Target, flagellar FliJ protein: MKEQIDTLRRLAGVRGNRVREMLGRVNYQRGLCQRYRNNITGLNRLCGFVVPTSTALQRGNQQQYKATLFKMLALQQRELEVAEQTLERIQAELLQAMRGEKVLEHVIESRLEQWQAQLARQEQKIQDGLAAQAWWRGQD

Starting nanobody binder, numbered sequentially along its chain: QVQLVESGGGLVQPGRSLRLSCAASGYTISGTPLAWYRQAPGKQRELVASIFFLGLTYYADSVKGRFTISRDNGKNTVYLQMNSLKPEDTAVYYCNVDALRYWGQGTQVTVSS

Folding the sequences together gives this model.
């Protein structure tokens, strides 16, 4: 019983470390997604920025620049989509790991209760024996 | 609080080189669009060079082949290497971080004999 509880506690420590590691990965991925969203917002702001042009060369340069911006926007949107899919996957993995940790905590708690109940029954048997012994001695 | 500190400007003769630096604090430049703009007296501010994620760059036709934008993510700094400087490059140069969002105070570049 005690050795089994100690073994389960070591396993709980391993699972707890895994949950903390996975939480760090989720937080990193959330930051990445937010960075891509911020970049998309910035690229849209650049796409909407209009500078007066007075020559055909200036107009051509501005059109080429905006074409580059649209290309970068499409690439960043694709990267965000992939990053969000990754985030969803690792969030599901984290949830599963947390459920496993909670289940293990319940198992440990149950075994501790069983062990404490066993010790209490042994204590009661000892006290019942001592009371019986004192009763007999007090009859002299 | 975001702060951008530009340096490297000055007075130089035509044909010489300058390297502008813009060190950012309070904001991580990695993965964000970075740019240098310039404004000559009496003219509107114009884009000189941009660097985007994945290392893609854009240069105004007037500076292609002469200027190079780069970044050092470890120093949180963006650079503009300006070679073969011409009098037409005379302007106040502004660092821009995060697509028009954050601006430096500007550094003067004067190209004159």
């Amino acid at each position: 019983m005690k050795e089994q509880i100690d073994t389960l506690r070591r396993l709980a420590g391993v699972r707890g470390n895994r949950v903390r590691e996975m939480l760090g990965r989720v937080n990193y991925q959330r930051g990445l997604c937010q960075r891509y969203r911020n970049n998309i917002t910035g690229l849209n702001r650049l796409c909407g920025f209009v500078v007066p042009t007075s020559t055909a060369l200036q107009r051509g340069n501005q059109q080429q620049y905006k074409a580059t911006l649209f290309k970068m926007l499409a690439l960043q949107q694709r990267e965000l989509e992939v990053a969000e899919q990754t985030l969803e996957r690792i969030q599901a993995e984290l949830l599963q790991a947390m459920r496993g940790e909670k289940v293990l905590e319940h198992v440990i708690e149950s075994r501790l209760e069983q062990w404490q109940a066993q010790l209490a029954r042994q204590e009661q048997k000892i006290q019942d024996g001592l009371a019986a012994q004192a009763w007999w001695r007090g009859q002299d | 609080q975001v702060q951008l500190v530009e340096s490297g400007g000055g007075l130089v003769q035509p044909g010489r080189s300058l390297r502008l630096s813009c060190a950012a604090s309070g904001y991580t430049i990695s993965g964000t669009p970075l740019a240098w703009y310039r404004q000559a007296p009496g003219k509107q501010r114009e884009l000189v060079a941009s660097i985007f994620f994945l290392g893609l760059t854009y240069y105004a036709d007037s500076v292609k082949g002469r200027f190079t934008i780069s970044r050092d993510n470890g120093k949180n700094t963006v650079y503009l290497q300006m070679n073969s400087l011409k009098p037409e490059d005379t302007a106040v140069y502004y660092c821009n971080v995060d697509a028009l969002r954050y601006w430096g105070q500007g550094t003067q570049v004067t190209v004159s004999s």

All structures and binding outcomes here are computed predictions, not measurements.

## Mutant 1

Problem: Do F52R and D98L together confer improved recognition of the target?

Solution: No, predicted recognition worsens, and the starting design remains the running best. In the binder's CDR2 loop, Phe52 lies against target Leu43, Leu69 and Met72, while Asp98 in CDR3 makes a backbone hydrogen bond to target Arg45. The mutant cannot be placed reliably. A charged arginine probably suits that hydrophobic patch poorly, though either replacement could be responsible.

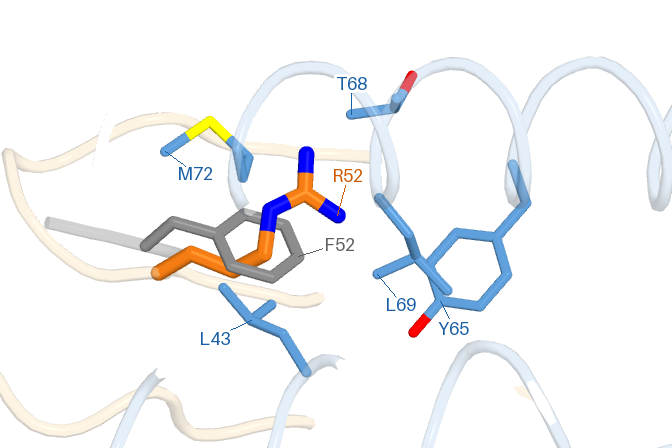
F52R laid onto the earlier pose, with the old side chain gray, the new one orange, and target Leu43, Tyr65, Thr68, Leu69 and Met72 blue. Here and below, any dashes link polar atoms that lie close in one sampled model; a bond that most other predictions lack is treated as absent in the text.

## Mutant 2

Problem: Is the mutant with S50D and A99M going to bind the target worse?

Solution: Yes, it is predicted to bind worse, so neither replacement is kept. Binder Ser50 in CDR2 grazes target Tyr65. Binder Ala99 in CDR3 sits against target Gly42 and Leu46, with a backbone hydrogen bond to Arg45. No dependable pose emerges for the pair. Methionine may be too long for so close an approach to the helix, or aspartate's charge may be unwelcome beside the aromatic ring.

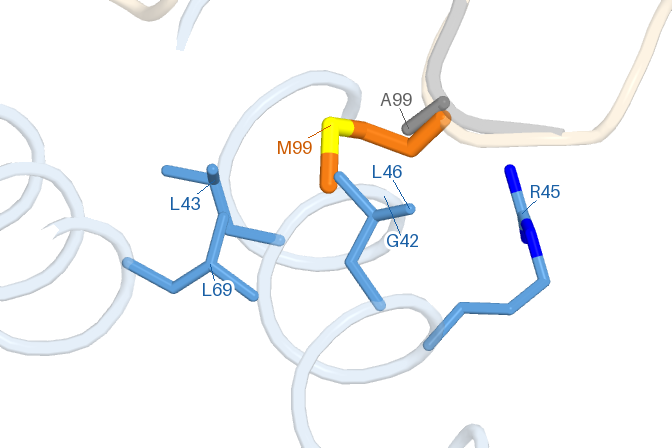
A99M laid onto the earlier pose, with target Gly42, Leu43, Arg45, Leu46 and Leu69.

## Mutant 3

Problem: Is S50G positive, negative, or null for affinity?

Solution: Negative, by prediction, and the binder keeps Ser50. Glycine removes the small side chain that brushes target Tyr65, and the binding pose becomes uncertain. So light a contact hardly explains the loss; added backbone flexibility at the base of CDR2 may contribute.

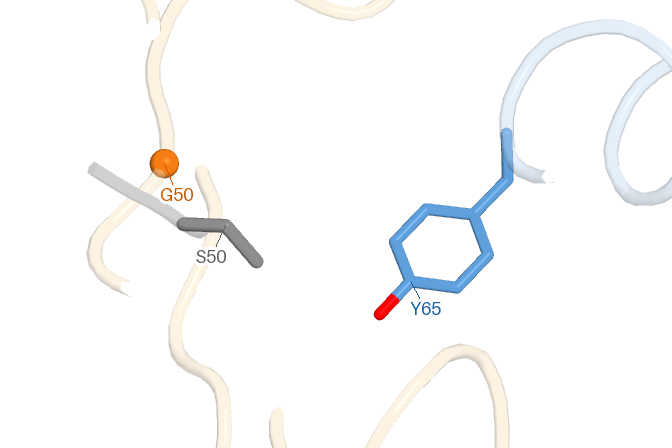
S50G beside target Tyr65.

## Mutant 4

Problem: Would S50F tighten or loosen the grip on the target?

Solution: It is expected to loosen it, so the running best stands. A phenylalanine could in principle turn binder Ser50's glancing contact with target Tyr65 into aromatic packing, but no convincing complex forms. With both glycine and phenylalanine faring worse, this position may prefer something close to serine in size.

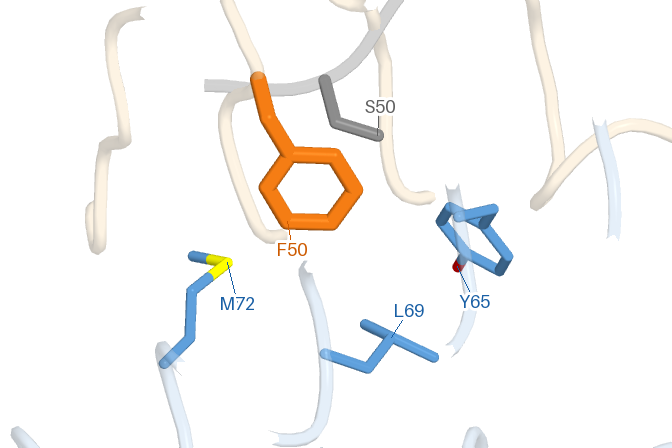
S50F with target Tyr65, Leu69 and Met72.

## Mutant 5

Problem: Do T32Y and L100Y improve recognition of the target?

Solution: No, modelled recognition worsens, and both are dropped. Binder Thr32 in CDR1 only just reaches target Asn39, whereas Leu100 in CDR3 rests on target Leu46 and Phe49. With tyrosines at both positions, the binder has no well-defined placement. Either large ring might crowd the interface, and their effects cannot be separated here.

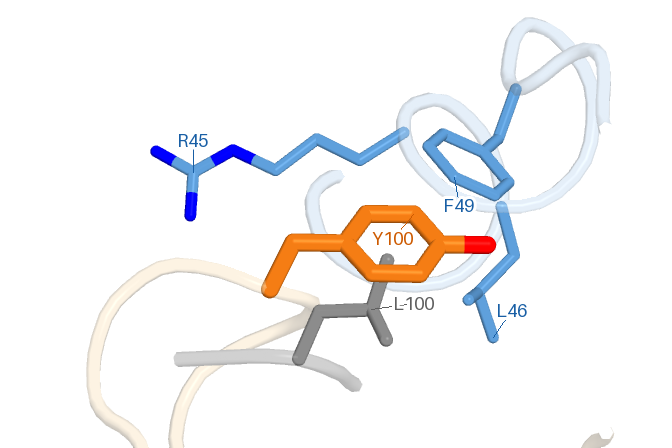
L100Y with target Arg45, Leu46 and Phe49.

## Mutant 6

Problem: Is the L100F mutant going to bind the target worse?

Solution: Yes, computed binding is worse, and Leu100 stays in the binder. Phenylalanine preserves the hydrophobic character that suits target Leu46 and Phe49, yet its contacts cannot be established with confidence. Shape therefore seems to matter: a branched leucine may fit where a flat ring does not, which would also agree with the tyrosine in mutant 5.

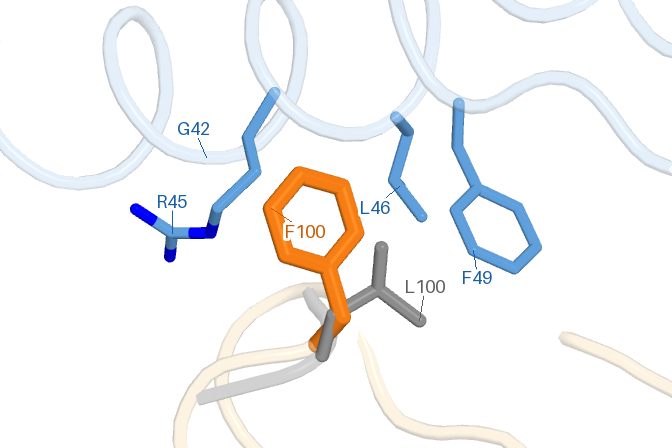
L100F laid onto the earlier pose, with target Gly42, Arg45, Leu46 and Phe49.

## Mutant 7

Problem: How does F53L rate for affinity: positive, negative, or null?

Solution: Strongly positive in the prediction, and this mutant becomes the running best. In the binder's CDR2, Phe53 lies against target Met72, Leu75 and Gln76. With leucine the pose shifts, and the residue instead meets Arg35 and Asn38 on another target helix, making a backbone hydrogen bond to Asn39.

Other contacts move too. Binder Gly31 switches its backbone hydrogen bond from target Asn39 to Asn38, binder Phe52 trades target Leu69 for Leu46, and framework Gln44 gains a hydrogen bond to the backbone of target Pro52. The smaller hydrophobic side chain probably helps by letting the whole binder settle differently.

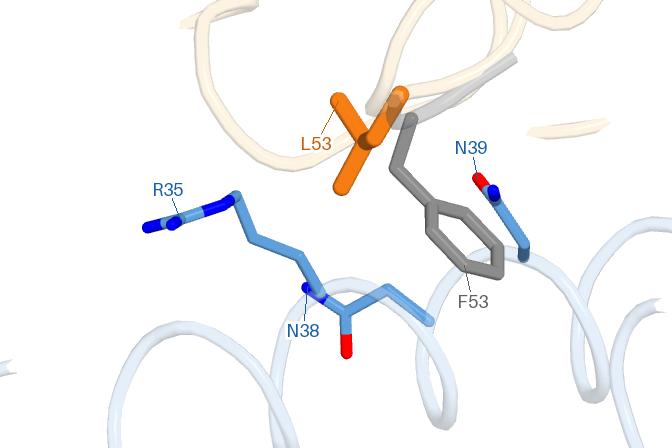
F53L with the old binder laid onto the new pose, beside target Arg35, Asn38 and Asn39.

## Mutant 8

Problem: Would P33L tighten or loosen the hold on the target?

Solution: Loosen it greatly, according to the prediction, so it is not adopted. Binder Pro33 in CDR1 skims target Gly42, and with leucine there the complex is no longer reliably modelled. Glycine lets a partner come very close to a helix, and leucine's branched bulk may obstruct that approach.

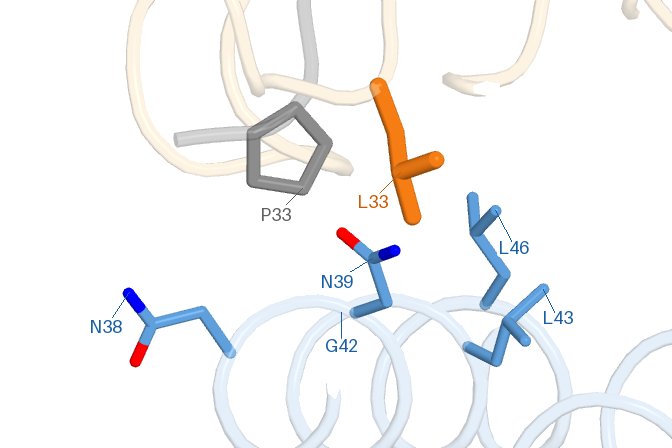
P33L with target Asn38, Asn39, Gly42, Leu43 and Leu46.

## Mutant 9

Problem: Do L56K and Y58W confer better recognition of the target?

Solution: No, predicted recognition worsens sharply, and the running best is unchanged. In the binder's CDR2, Leu56 contacts target Met72 and Gln76, and Tyr58 covers target Tyr65, Thr68 and Met72. The mutant finds no trustworthy pose. Lysine brings charge to a largely nonpolar surface and tryptophan demands more room; either could upset the packing.

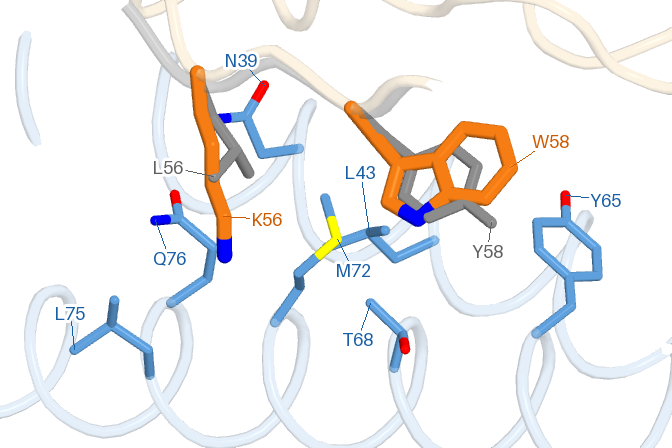
L56K and Y58W laid onto the earlier pose, with target Asn39, Leu43, Tyr65, Thr68, Met72, Leu75 and Gln76.

## Mutant 10

Problem: Will the R101K mutant bind the target worse?

Solution: No, it is expected to bind about equally, and the running best keeps Arg101. This CDR3 residue makes only marginal contact with target Arg45, and lysine makes no lasting contact at all. The positive charge is preserved and there is little packing to lose, which plausibly explains the indifference.

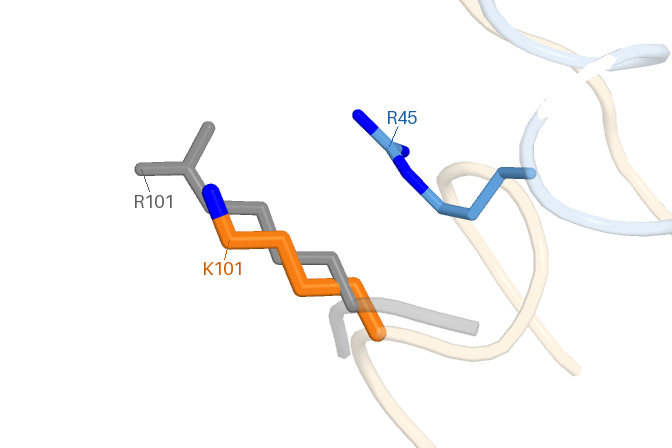
R101K near target Arg45.

## Mutant 11

Problem: Does A99N count as positive, negative, or null for affinity?

Solution: Negative, as computed, so alanine is retained. In the running best, binder Ala99 nestles against target Gly42 and Arg45 and makes a backbone hydrogen bond to Arg45. Asparagine still touches Arg45 but loses the bond and the Gly42 contact. Binder Phe52 picks up target Asn39 and Gly42, evidently without compensating. A small side chain seems to let CDR3 lie close to the helix, consistent with the methionine in mutant 2.

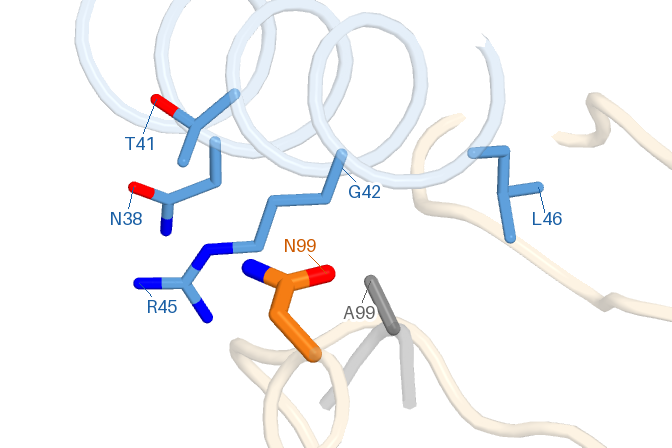
A99N with target Asn38, Thr41, Gly42, Arg45 and Leu46.

## Mutant 12

Problem: Would T32V tighten or loosen the grip on the target?

Solution: Likely neither: predicted binding is about the same, and the replacement is not carried forward. In the current pose, binder Thr32 has no persistent contact with the target, and neither does valine. Exchanging a hydroxyl for a methyl of similar size presumably matters little at a position that is not engaged.

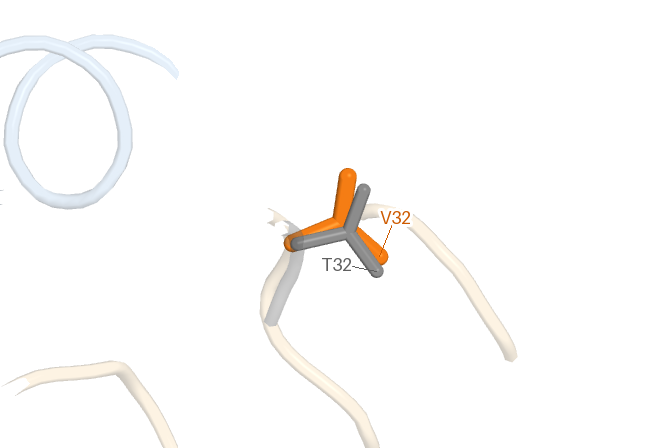
T32V, with no target residue close enough to be drawn.

## Mutant 13

Problem: Do P33Q and Y58L confer improved recognition of the target?

Solution: Yes, predicted recognition improves, and both join F53L in the running best. Binder Gln33 brushes target Leu46, where proline brushed Gly42. Binder Leu58 keeps the tyrosine's contacts with target Tyr65 and Met72 but gives up Thr68, and binder Phe52 gains contact with target Asn39.

Leucine appears sufficient for this hydrophobic surface, and glutamine, polar and slimmer near the backbone, may fit position 33 in a way leucine does not. Neither replacement is tested alone, so the credit cannot be assigned.

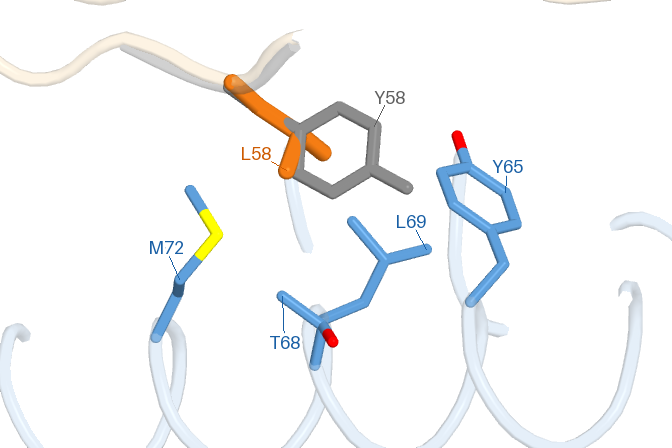
Y58L with target Tyr65, Thr68, Leu69 and Met72.

## Mutant 14

Problem: Is the mutant with G31Y and D98Q going to bind the target worse?

Solution: Yes, far worse in the prediction, and both are discarded. Binder Gly31 in CDR1 makes a backbone hydrogen bond to target Asn38, while binder Asp98 now only grazes target Arg45. The mutant's position on the target is unresolved. A tyrosine ring could disrupt the close backbone approach that glycine permits, but losing the negative charge near Arg45 could also matter.

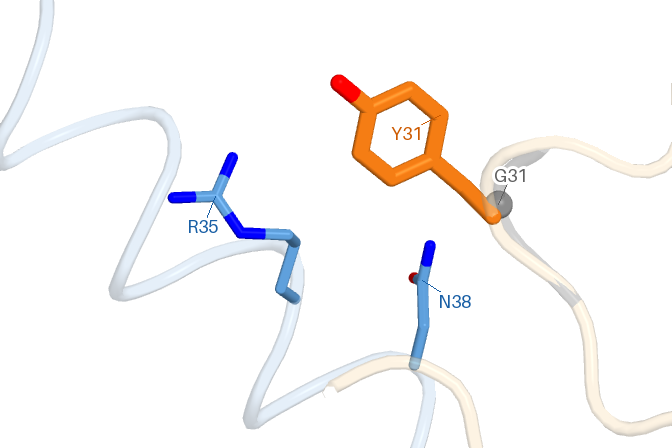
G31Y laid onto the earlier pose, with target Arg35 and Asn38.

## Mutant 15

Problem: Is F52L positive, negative, or null for affinity?

Solution: Strongly negative for predicted affinity, so the binder keeps Phe52. Its ring bridges the target's helices, touching Asn39, Leu43 and Leu46 on one side and Met72 on the other. Leucine yields no reliable pose. Hydrophobicity alone seems insufficient here, and the ring's breadth is probably needed to span the site.

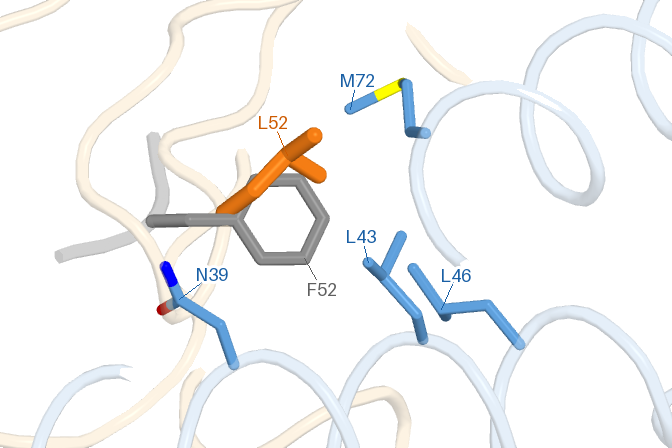
F52L laid onto the earlier pose, with target Asn39, Leu43, Leu46 and Met72.

## Mutant 16

Problem: Would L53N with L100G tighten or loosen the grip on the target?

Solution: The modelled grip loosens greatly, and neither is kept. Binder Asn53 retains leucine's contact with target Arg35 and its backbone hydrogen bond to Asn39, and adds a further hydrogen bond to Asn39, but loses Asn38. Binder Gly100 gives up the packing on target Leu46 and Phe49. The pose shifts, parting binder Phe52 from target Met72 and binder Ala99 from target Gly42. The added polar bond apparently cannot repay the lost packing, though each replacement's share is unknown.

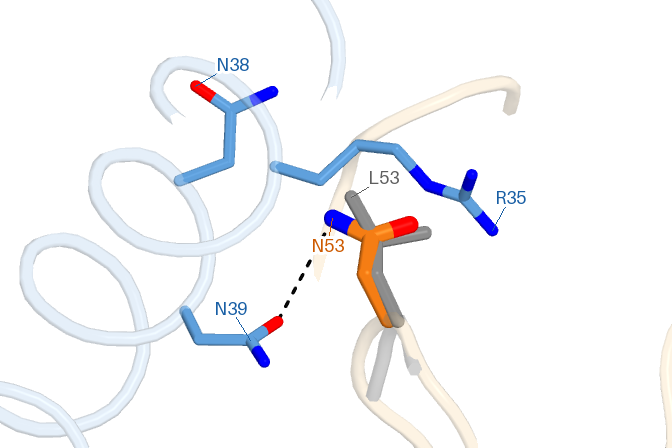
L53N with target Arg35, Asn38 and Asn39.

## Mutant 17

Problem: Does D98Y improve recognition of the target?

Solution: No, computed recognition is much worse, and Asp98 stays in the binder. Its faint contact with target Arg45 does not explain why tyrosine leaves no credible pose. Aspartate may offer electrostatic attraction or help shape CDR3. Either would fit the setbacks with leucine and glutamine here, although those come paired with other replacements.

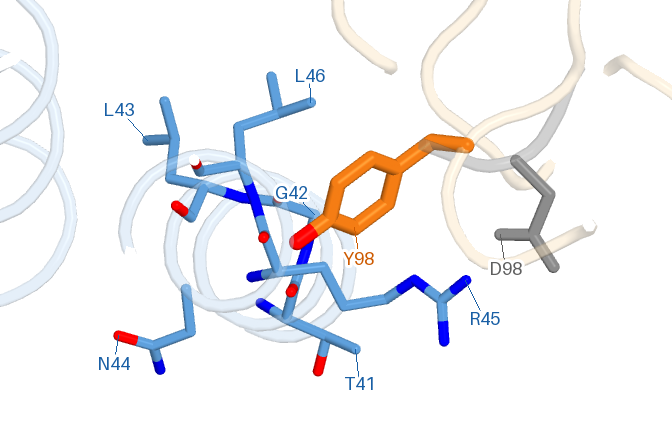
D98Y laid onto the earlier pose, with target Thr41, Gly42, Leu43, Asn44, Arg45 and Leu46.

## Mutant 18

Problem: Is the R101M mutant going to bind the target worse?

Solution: No, about equally by prediction, and the running best stands. Methionine lies against target Arg45, which binder Arg101 scarcely reaches, and removes a positive charge near it. Neither change brings a clear benefit. Together with R101K, this suggests a tolerant position at the edge of the interface.

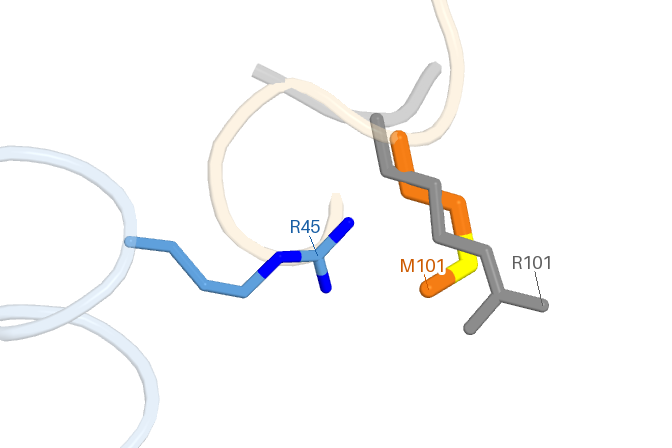
R101M beside target Arg45.

## What the predictions favor

The overall best design is mutant 13, carrying P33Q, F53L and Y58L. It is predicted to bind far better than the starting design, with a confidently modelled interface.

Its sequence: QVQLVESGGGLVQPGRSLRLSCAASGYTISGTQLAWYRQAPGKQRELVASIFLLGLTLYADSVKGRFTISRDNGKNTVYLQMNSLKPEDTAVYYCNVDALRYWGQGTQVTVSS

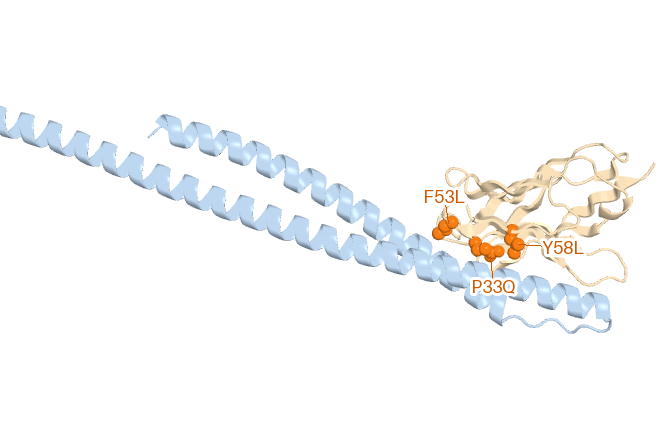
The whole final complex, with the target pale blue, the binder pale orange and the side chains that differ from the start as orange spheres.

The predictions favor a hydrophobic CDR2 laid across FliJ's helices. At its center, binder position 52 does best with an aromatic ring reaching target Asn39, Leu43, Leu46 and Met72. Binder leucines surround it: Leu53 on target Arg35 and Asn38, Leu54 on target Leu32, Arg35 and Tyr36, Leu56 on target Met72 and Gln76, and Leu58 on target Tyr65 and Met72. Framework Leu47 also meets target Tyr65.

In CDR3, they favor aspartate at 98, a small alanine at 99 against target Gly42, Arg45 and Leu46, and leucine at 100 against target Leu46 and Phe49. Backbone hydrogen bonds link binder Gly31, Leu53 and Ala99 to target Asn38, Asn39 and Arg45, respectively, while framework Gln44 bonds to the backbone of target Pro52.

On the binder, single replacements argue against shrinking Phe52, enlarging Ala99, placing aromatic rings at 98 or 100, putting leucine at 33, or exchanging Ser50 for glycine or phenylalanine. Charge at 50, 52 or 56, bulk at 31, asparagine at 53 and glycine at 100 are also suspect, though only from paired replacements. Valine at 32 and lysine or methionine at 101 are tolerated but bring no predicted gain.